# Substitutions in a minibinder against a bacterial anti-sigma factor antagonist

The target was a bacterial anti-sigma factor antagonist: MSSHIKESSLQDGKIQVLKLKGNFVGGDETDELQNTIKKLSEEGNLKLVIDLGEVSYLNSSALGVLISAHANYTKREGKVKLCQLNKNLENLFVITKLSLIFDTYPSEMEAVASFSD

The starting binder was a 74-residue minibinder: NDEEDTGLEEDALTRFFIKANREEREKFQRLFERIIKLANRLIAEEDEEEKRRLRRELRGLLGEIARLIERVMQ

Computed backbone of the complex, before any changes:
């Protein structure tokens, strides 16, 4: 059982949700995130929600994992959506222009609902 | 919102990651690491003169990464 990532699925497995917990700073926790996303992609998942509500900090390595996931999903005509960014992460995304790349939502529910048009 | 020159727009970044070779990806990573570090410093900074300096430096780096992306997409 991972202490950094909780997986769940919705809509008969069509939507996968990863709830992240703690700091992601390029260590084992970041490797686990990368491997979990790779697994979901290889299983054919096209709709991924990453819930950041219990994340305090993401460094450049962790953000790189998210960017790579975005590119991989977009290439396969899928989508990665983020939710529950705290104020510091929202500011970071705006300042660095990542807010232009990622669809972000205030809640997991809203992120999931966005897949329905 | 336009097709040109924002550097980190969804379409441009995706195409970059599909097309880039190892050297180009490494250059992206070095620039991106600097961008994130400066952004975190800006968020924590309280002095308005220093904030302006950090914003100017960030704009420069975002321009560098945009030019890298444009070059790869040619």
């Amino acid at each position: 059982m991972s202490s950094h990532i909780k997986e769940s699925s919705l809509q008969d497995g069509k939507i996968q949700v990863l709830k992240l917990k703690g700091n992601f700073v390029g260590g084992d926790e970041t490797d686990e995130l990368q491997n979990t996303i790779k697994k979901l992609s290889e299983e054919g998942n096209l709709k991924l929600v990453i819930d950041l509500g219990e994340v305090s900090y993401l460094n450049s390595s962790a953000l790189g994992v998210l960017i790579s996931a975005h590119a991989n999903y977009t290439k396969r005509e899928g989508k990665v959506k983020l939710c529950q960014l705290n104020k510091n992460l929202e500011n970071l995304f705006v300042i660095t222009k990542l807010s232009l790349i990622f669809d972000t939502y205030p809640s997991e529910m809203e992120a999931v609902a966005s897949f329905s048009d | 919102n336009d097709e040109e020159d924002t550097g980190l727009e969804e379409d441009a970044l995706t195409r970059f990651f599909i097309k880039a070779n190892r050297e180009e990806r490494e250059k992206f990573q070095r620039l991106f690491e600097r961008i994130i570090k400066l952004a975190n410093r800006l968020i924590a900074e309280e002095d308005e003169e220093e904030k302006r300096r950090l914003r100017r430096e960030l704009r420069g780096l975002l321009g560098e990464i945009a030019r890298l992306i444009e070059r790869v997409m040619q």

All structures and binding outcomes below came from computational predictions of the complex, and none was measured.

1. The substitution L62->F, in the binder's third helix, left predicted binding essentially unchanged. L62 had only grazed target residues I95, T96 and K97, whereas the larger phenylalanine rested against T96 and K97. Binder L8 lost its own contact with target K97, so the gain and loss may have cancelled out. The starting design remained the parent sequence.

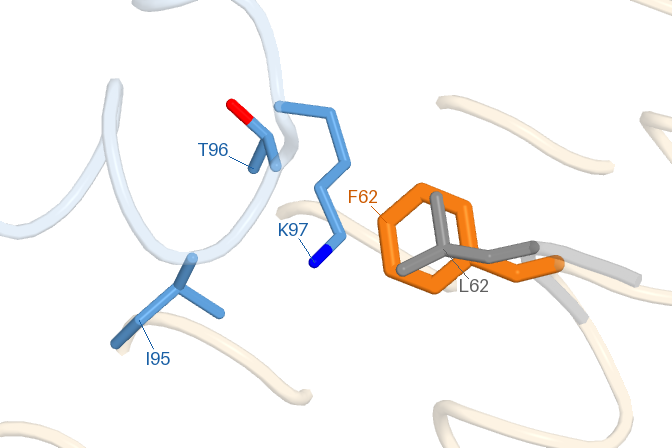
L62->F beside target I95, T96 and K97, with the old side chain in gray, the new one in orange and target residues in blue. In every panel, a dashed line is a polar contact in that particular model; the text goes by what most predictions agree on, which may be fewer bonds.

2. In the binder's first helix, I18->A was predicted to be harmless. The isoleucine had leaned on target K75, and alanine made no lasting contact with the target. That contact seemed to matter little in this background, but the substitution offered no advantage and was not kept.

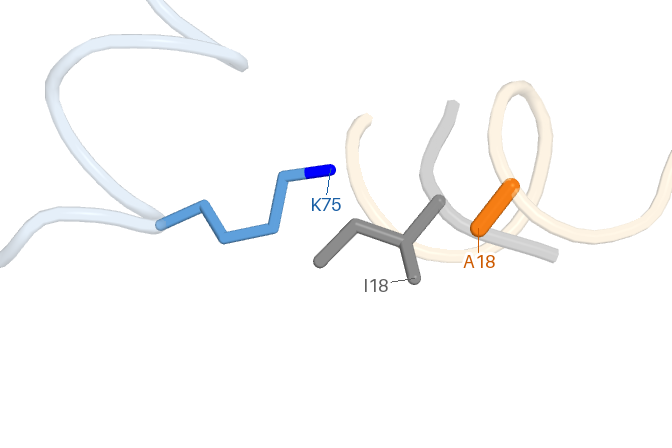
I18->A beside target K75.

3. I36->N, in the binder's second helix, reduced predicted binding. I36 had nestled among target S60, L63, L92 and T96, and the asparagine variant could not be placed reliably on the target. A polar amide probably suited this largely nonpolar patch poorly, since burying it costs hydrogen bonds to water.

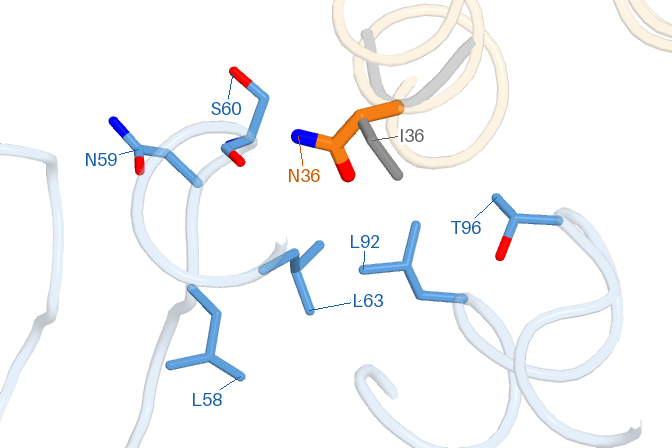
I36->N, with the variant overlaid on the parent's pose, near target S60, L63, L92 and T96.

4. The variant with L58->I in the third helix was a better predicted binder. Both side chains lay against target I95, so the contacts alone did not explain the gain. Isoleucine branches closer to the backbone and may have fitted the space more closely. This variant became the parent sequence.

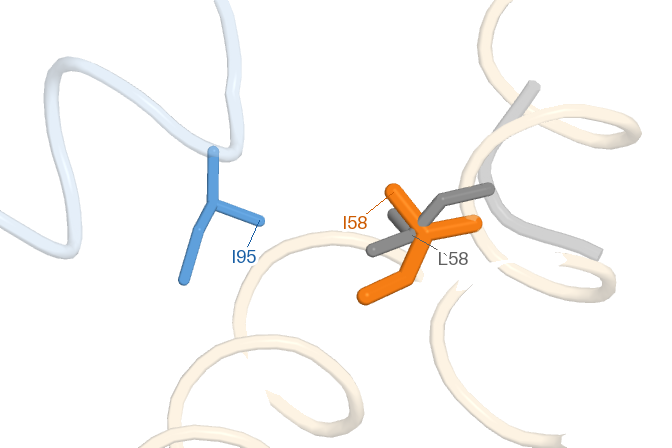
L58->I beside target I95.

5. With L13->Y in the first helix, predicted binding improved greatly. Leucine had touched target I67 and I101. Tyrosine kept I101, reached K97 and L98, and formed a hydrogen bond to the backbone of target T96. Elsewhere, binder I18 gained contact with target A71, while binder I35 lost target T96. The benefit probably came from pairing a broad ring for packing with a hydroxyl long enough in reach to meet the backbone. The substitution was carried forward.

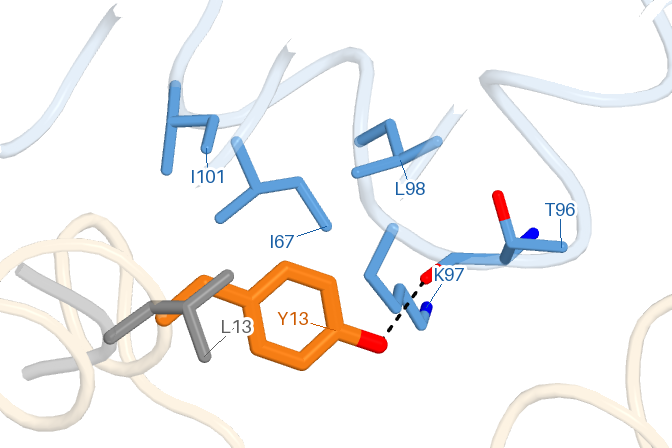
L13->Y among target I67, T96, K97, L98 and I101.

6. I43->K, in the second helix, was predicted to weaken binding sharply. Isoleucine had covered target N91, L92 and I95, whereas lysine left that patch to contact and hydrogen-bond with target N88. Contact with target T96 also passed from binder I36 to F32. The new polar interaction was apparently a poor exchange for the lost hydrophobic packing.

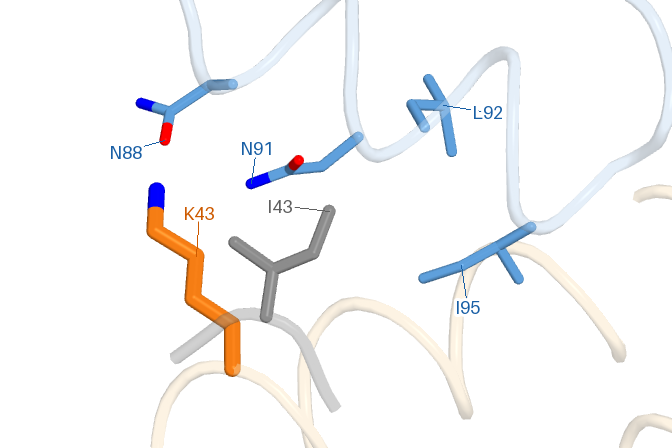
I43->K near target N88, N91, L92 and I95.

7. Y13->Q made a much poorer predicted binder. Tyrosine had bonded to the backbone of target T96 and sat against K97, L98 and I101, but with glutamine no dependable binding arrangement emerged. Glutamine can form hydrogen bonds too, which suggested that the ring's reach and nonpolar surface mattered here.

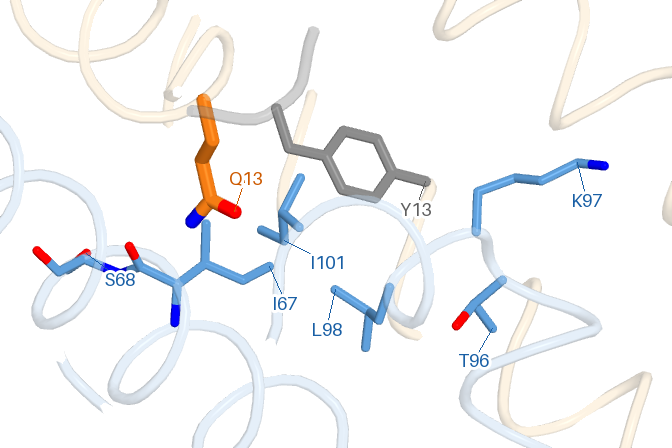
Y13->Q, with the variant overlaid on the parent's pose, near target I67, T96, K97, L98 and I101.

8. Predicted binding was reduced by I58->R. Arginine preserved the contact with target I95 and added a hydrogen bond to its backbone, while binder F32 and I35 both picked up target T96. However, it also brought a positive charge close to target K97, and that repulsion may have outweighed the added contacts.

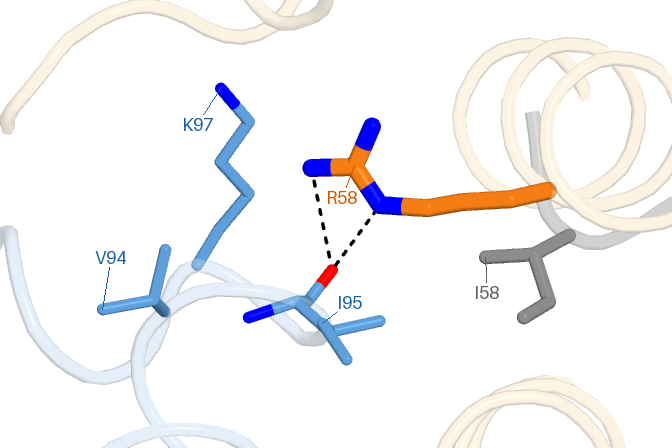
I58->R near target V94, I95 and K97.

9. The charge reversal R25->E, in the second helix, was predicted to be harmful. Arginine had only brushed target S68, glutamate had no consistent target contact, and binder I35 gained contact with target T96. These small shifts did not explain the result, though altered electrostatics within the binder could have contributed.

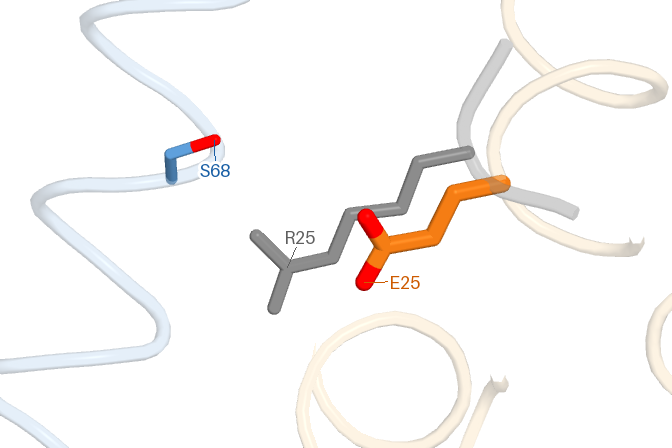
R25->E beside target S68.

10. L8->Q, in the loop before the first helix, greatly reduced predicted binding. Leucine had lain against target K97, whose side chain offers a nonpolar stretch below its charged tip, and glutamine found no stable partner. Binder Y13 also lost its hydrogen bond to the target T96 backbone and its contacts with K97 and L98. L8 may therefore have helped to hold the tyrosine in position.

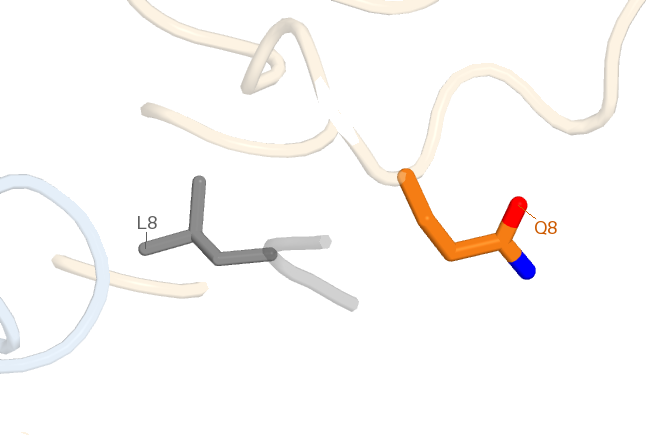
L8->Q, with the parent binder overlaid on the variant's pose and no target residue near enough to be drawn.

11. I36->V was predicted to strengthen binding substantially. Valine, a methylene group smaller than isoleucine, kept target S60 and L63 but gave up L92 and T96, while binder F32 gained contact with target T96. Together with the asparagine result, this suggested that position 36 needed to stay nonpolar, and that less bulk let its neighbor settle against the target. This variant became the parent sequence.

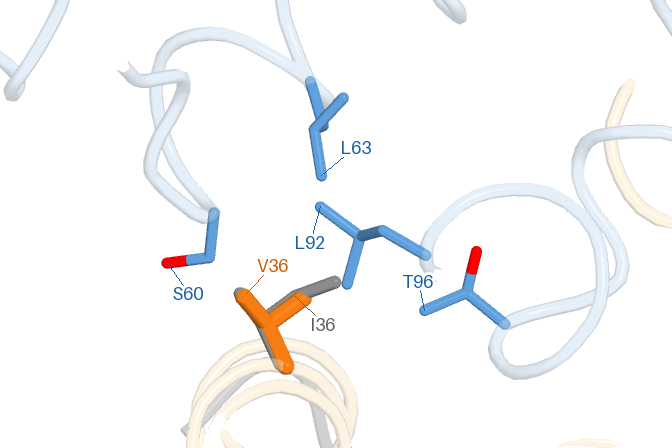
I36->V among target S60, L63, L92 and T96.

12. The I18->V variant was a far poorer predicted binder. Isoleucine had spanned target A71 and K75, while valine only skimmed A71. Binder Y13 lost target K97, although binder Q29 gained a hydrogen bond to target S60. Because the still smaller alanine had been tolerated in the starting design, size alone could not explain the drop. The position may have become more important as the parent sequence changed.

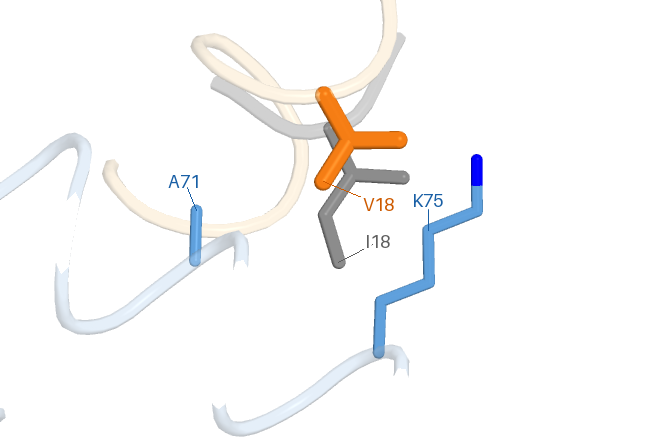
I18->V beside target A71 and K75.

13. In the second helix, F32->H cut predicted binding markedly. Phenylalanine had stretched across target S60, L63, I67, T96 and L98, of which histidine retained only L63. In the first helix, binder Y13, F17 and I18 lost target K97, S68 and A71, respectively. The smaller, more polar ring probably failed to fill this hydrophobic site, disturbing the adjacent helix as well.

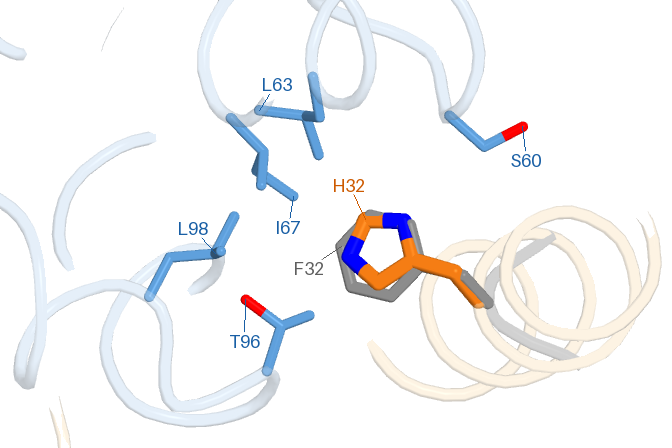
F32->H among target S60, L63, I67, T96 and L98.

14. T14->F, in the first helix, was predicted to be very harmful. In the parent sequence, threonine hydrogen-bonded to target H70 and fitted against H70, A71 and T74. Phenylalanine kept only A71 and T74. Binder Y13, F17 and I18 again lost target K97, S68 and A71, while binder V36 and I43 gained target N59 and N88. Besides removing the hydroxyl, the bulky ring may have shifted the way the binder sat.

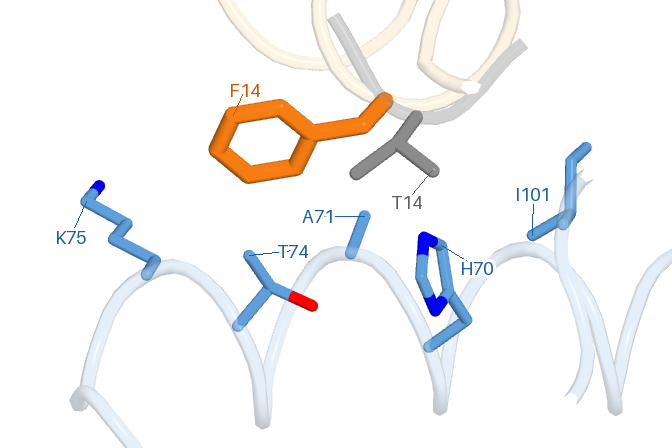
T14->F near target H70, A71, T74, K75 and I101.

15. Predicted binding fell steeply with Y13->E. The parent's tyrosine contacted target I67, K97, L98 and I101 and bonded to the T96 backbone, whereas the variant's placement was too uncertain to assign contacts. Although target K97 offered an opposite charge nearby, glutamate, like glutamine, presumably could not replace the ring against these nonpolar residues.

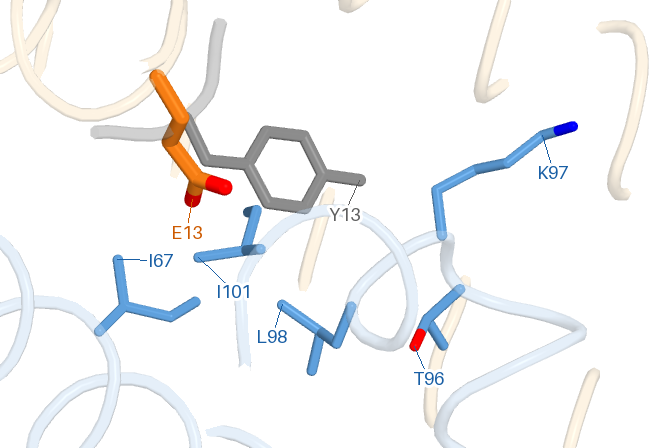
Y13->E, with the variant overlaid on the parent's pose, near target I67, T96, K97, L98 and I101.

16. F32->Y gave a much poorer predicted binder. Tyrosine retained target L63, I67, T96 and L98 and added a hydrogen bond to T96, but lost S60. Binder Q29 lost its hydrogen bond to the target S60 backbone, and binder Y13 and I18 lost target K97 and A71. Accommodating the hydroxyl seemed to cost more than its bond returned, and as with histidine, the site appeared to prefer a wholly nonpolar ring.

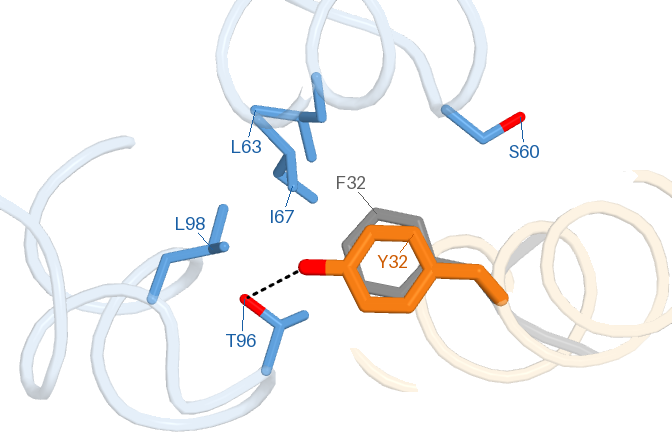
F32->Y among target S60, L63, I67, T96 and L98.

The best design overall combined L58->I, L13->Y and I36->V. It was a far better predicted binder than the starting design, and its interface was modelled with confidence.

Its sequence was: NDEEDTGLEEDAYTRFFIKANREEREKFQRLFERIVKLANRLIAEEDEEEKRRLRREIRGLLGEIARLIERVMQ

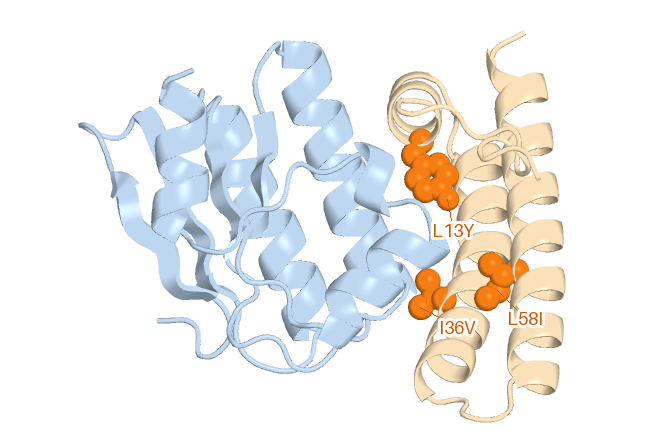
The final complex, with the target in pale blue, the binder in pale orange and the substituted side chains Y13, V36 and I58 as orange spheres.

The predictions favored a binder that covered the target's hydrophobic surface around L63, I67, L92, I95, L98 and I101 with closely fitted side chains. On the binder, that meant phenylalanine at 32, a compact valine at 36, and isoleucines at 43 and 58 against target I95. Polar groups were favored where their hydrogen bonds left the surrounding packing intact, as with binder Y13 reaching the target T96 backbone and the small T14 meeting target H70. Binder L8 and, in the final background, I18 appeared to provide nonpolar support.

The predictions argued against polar or charged replacements at binder positions 8, 36 and 43, losing the ring at 13, a bulky ring at 14, a more polar ring at 32, glutamate at 25, and a positive charge at 58 near target K97. An extra hydrogen bond was not enough to improve predicted binding when it came with disrupted packing or a nearby like charge.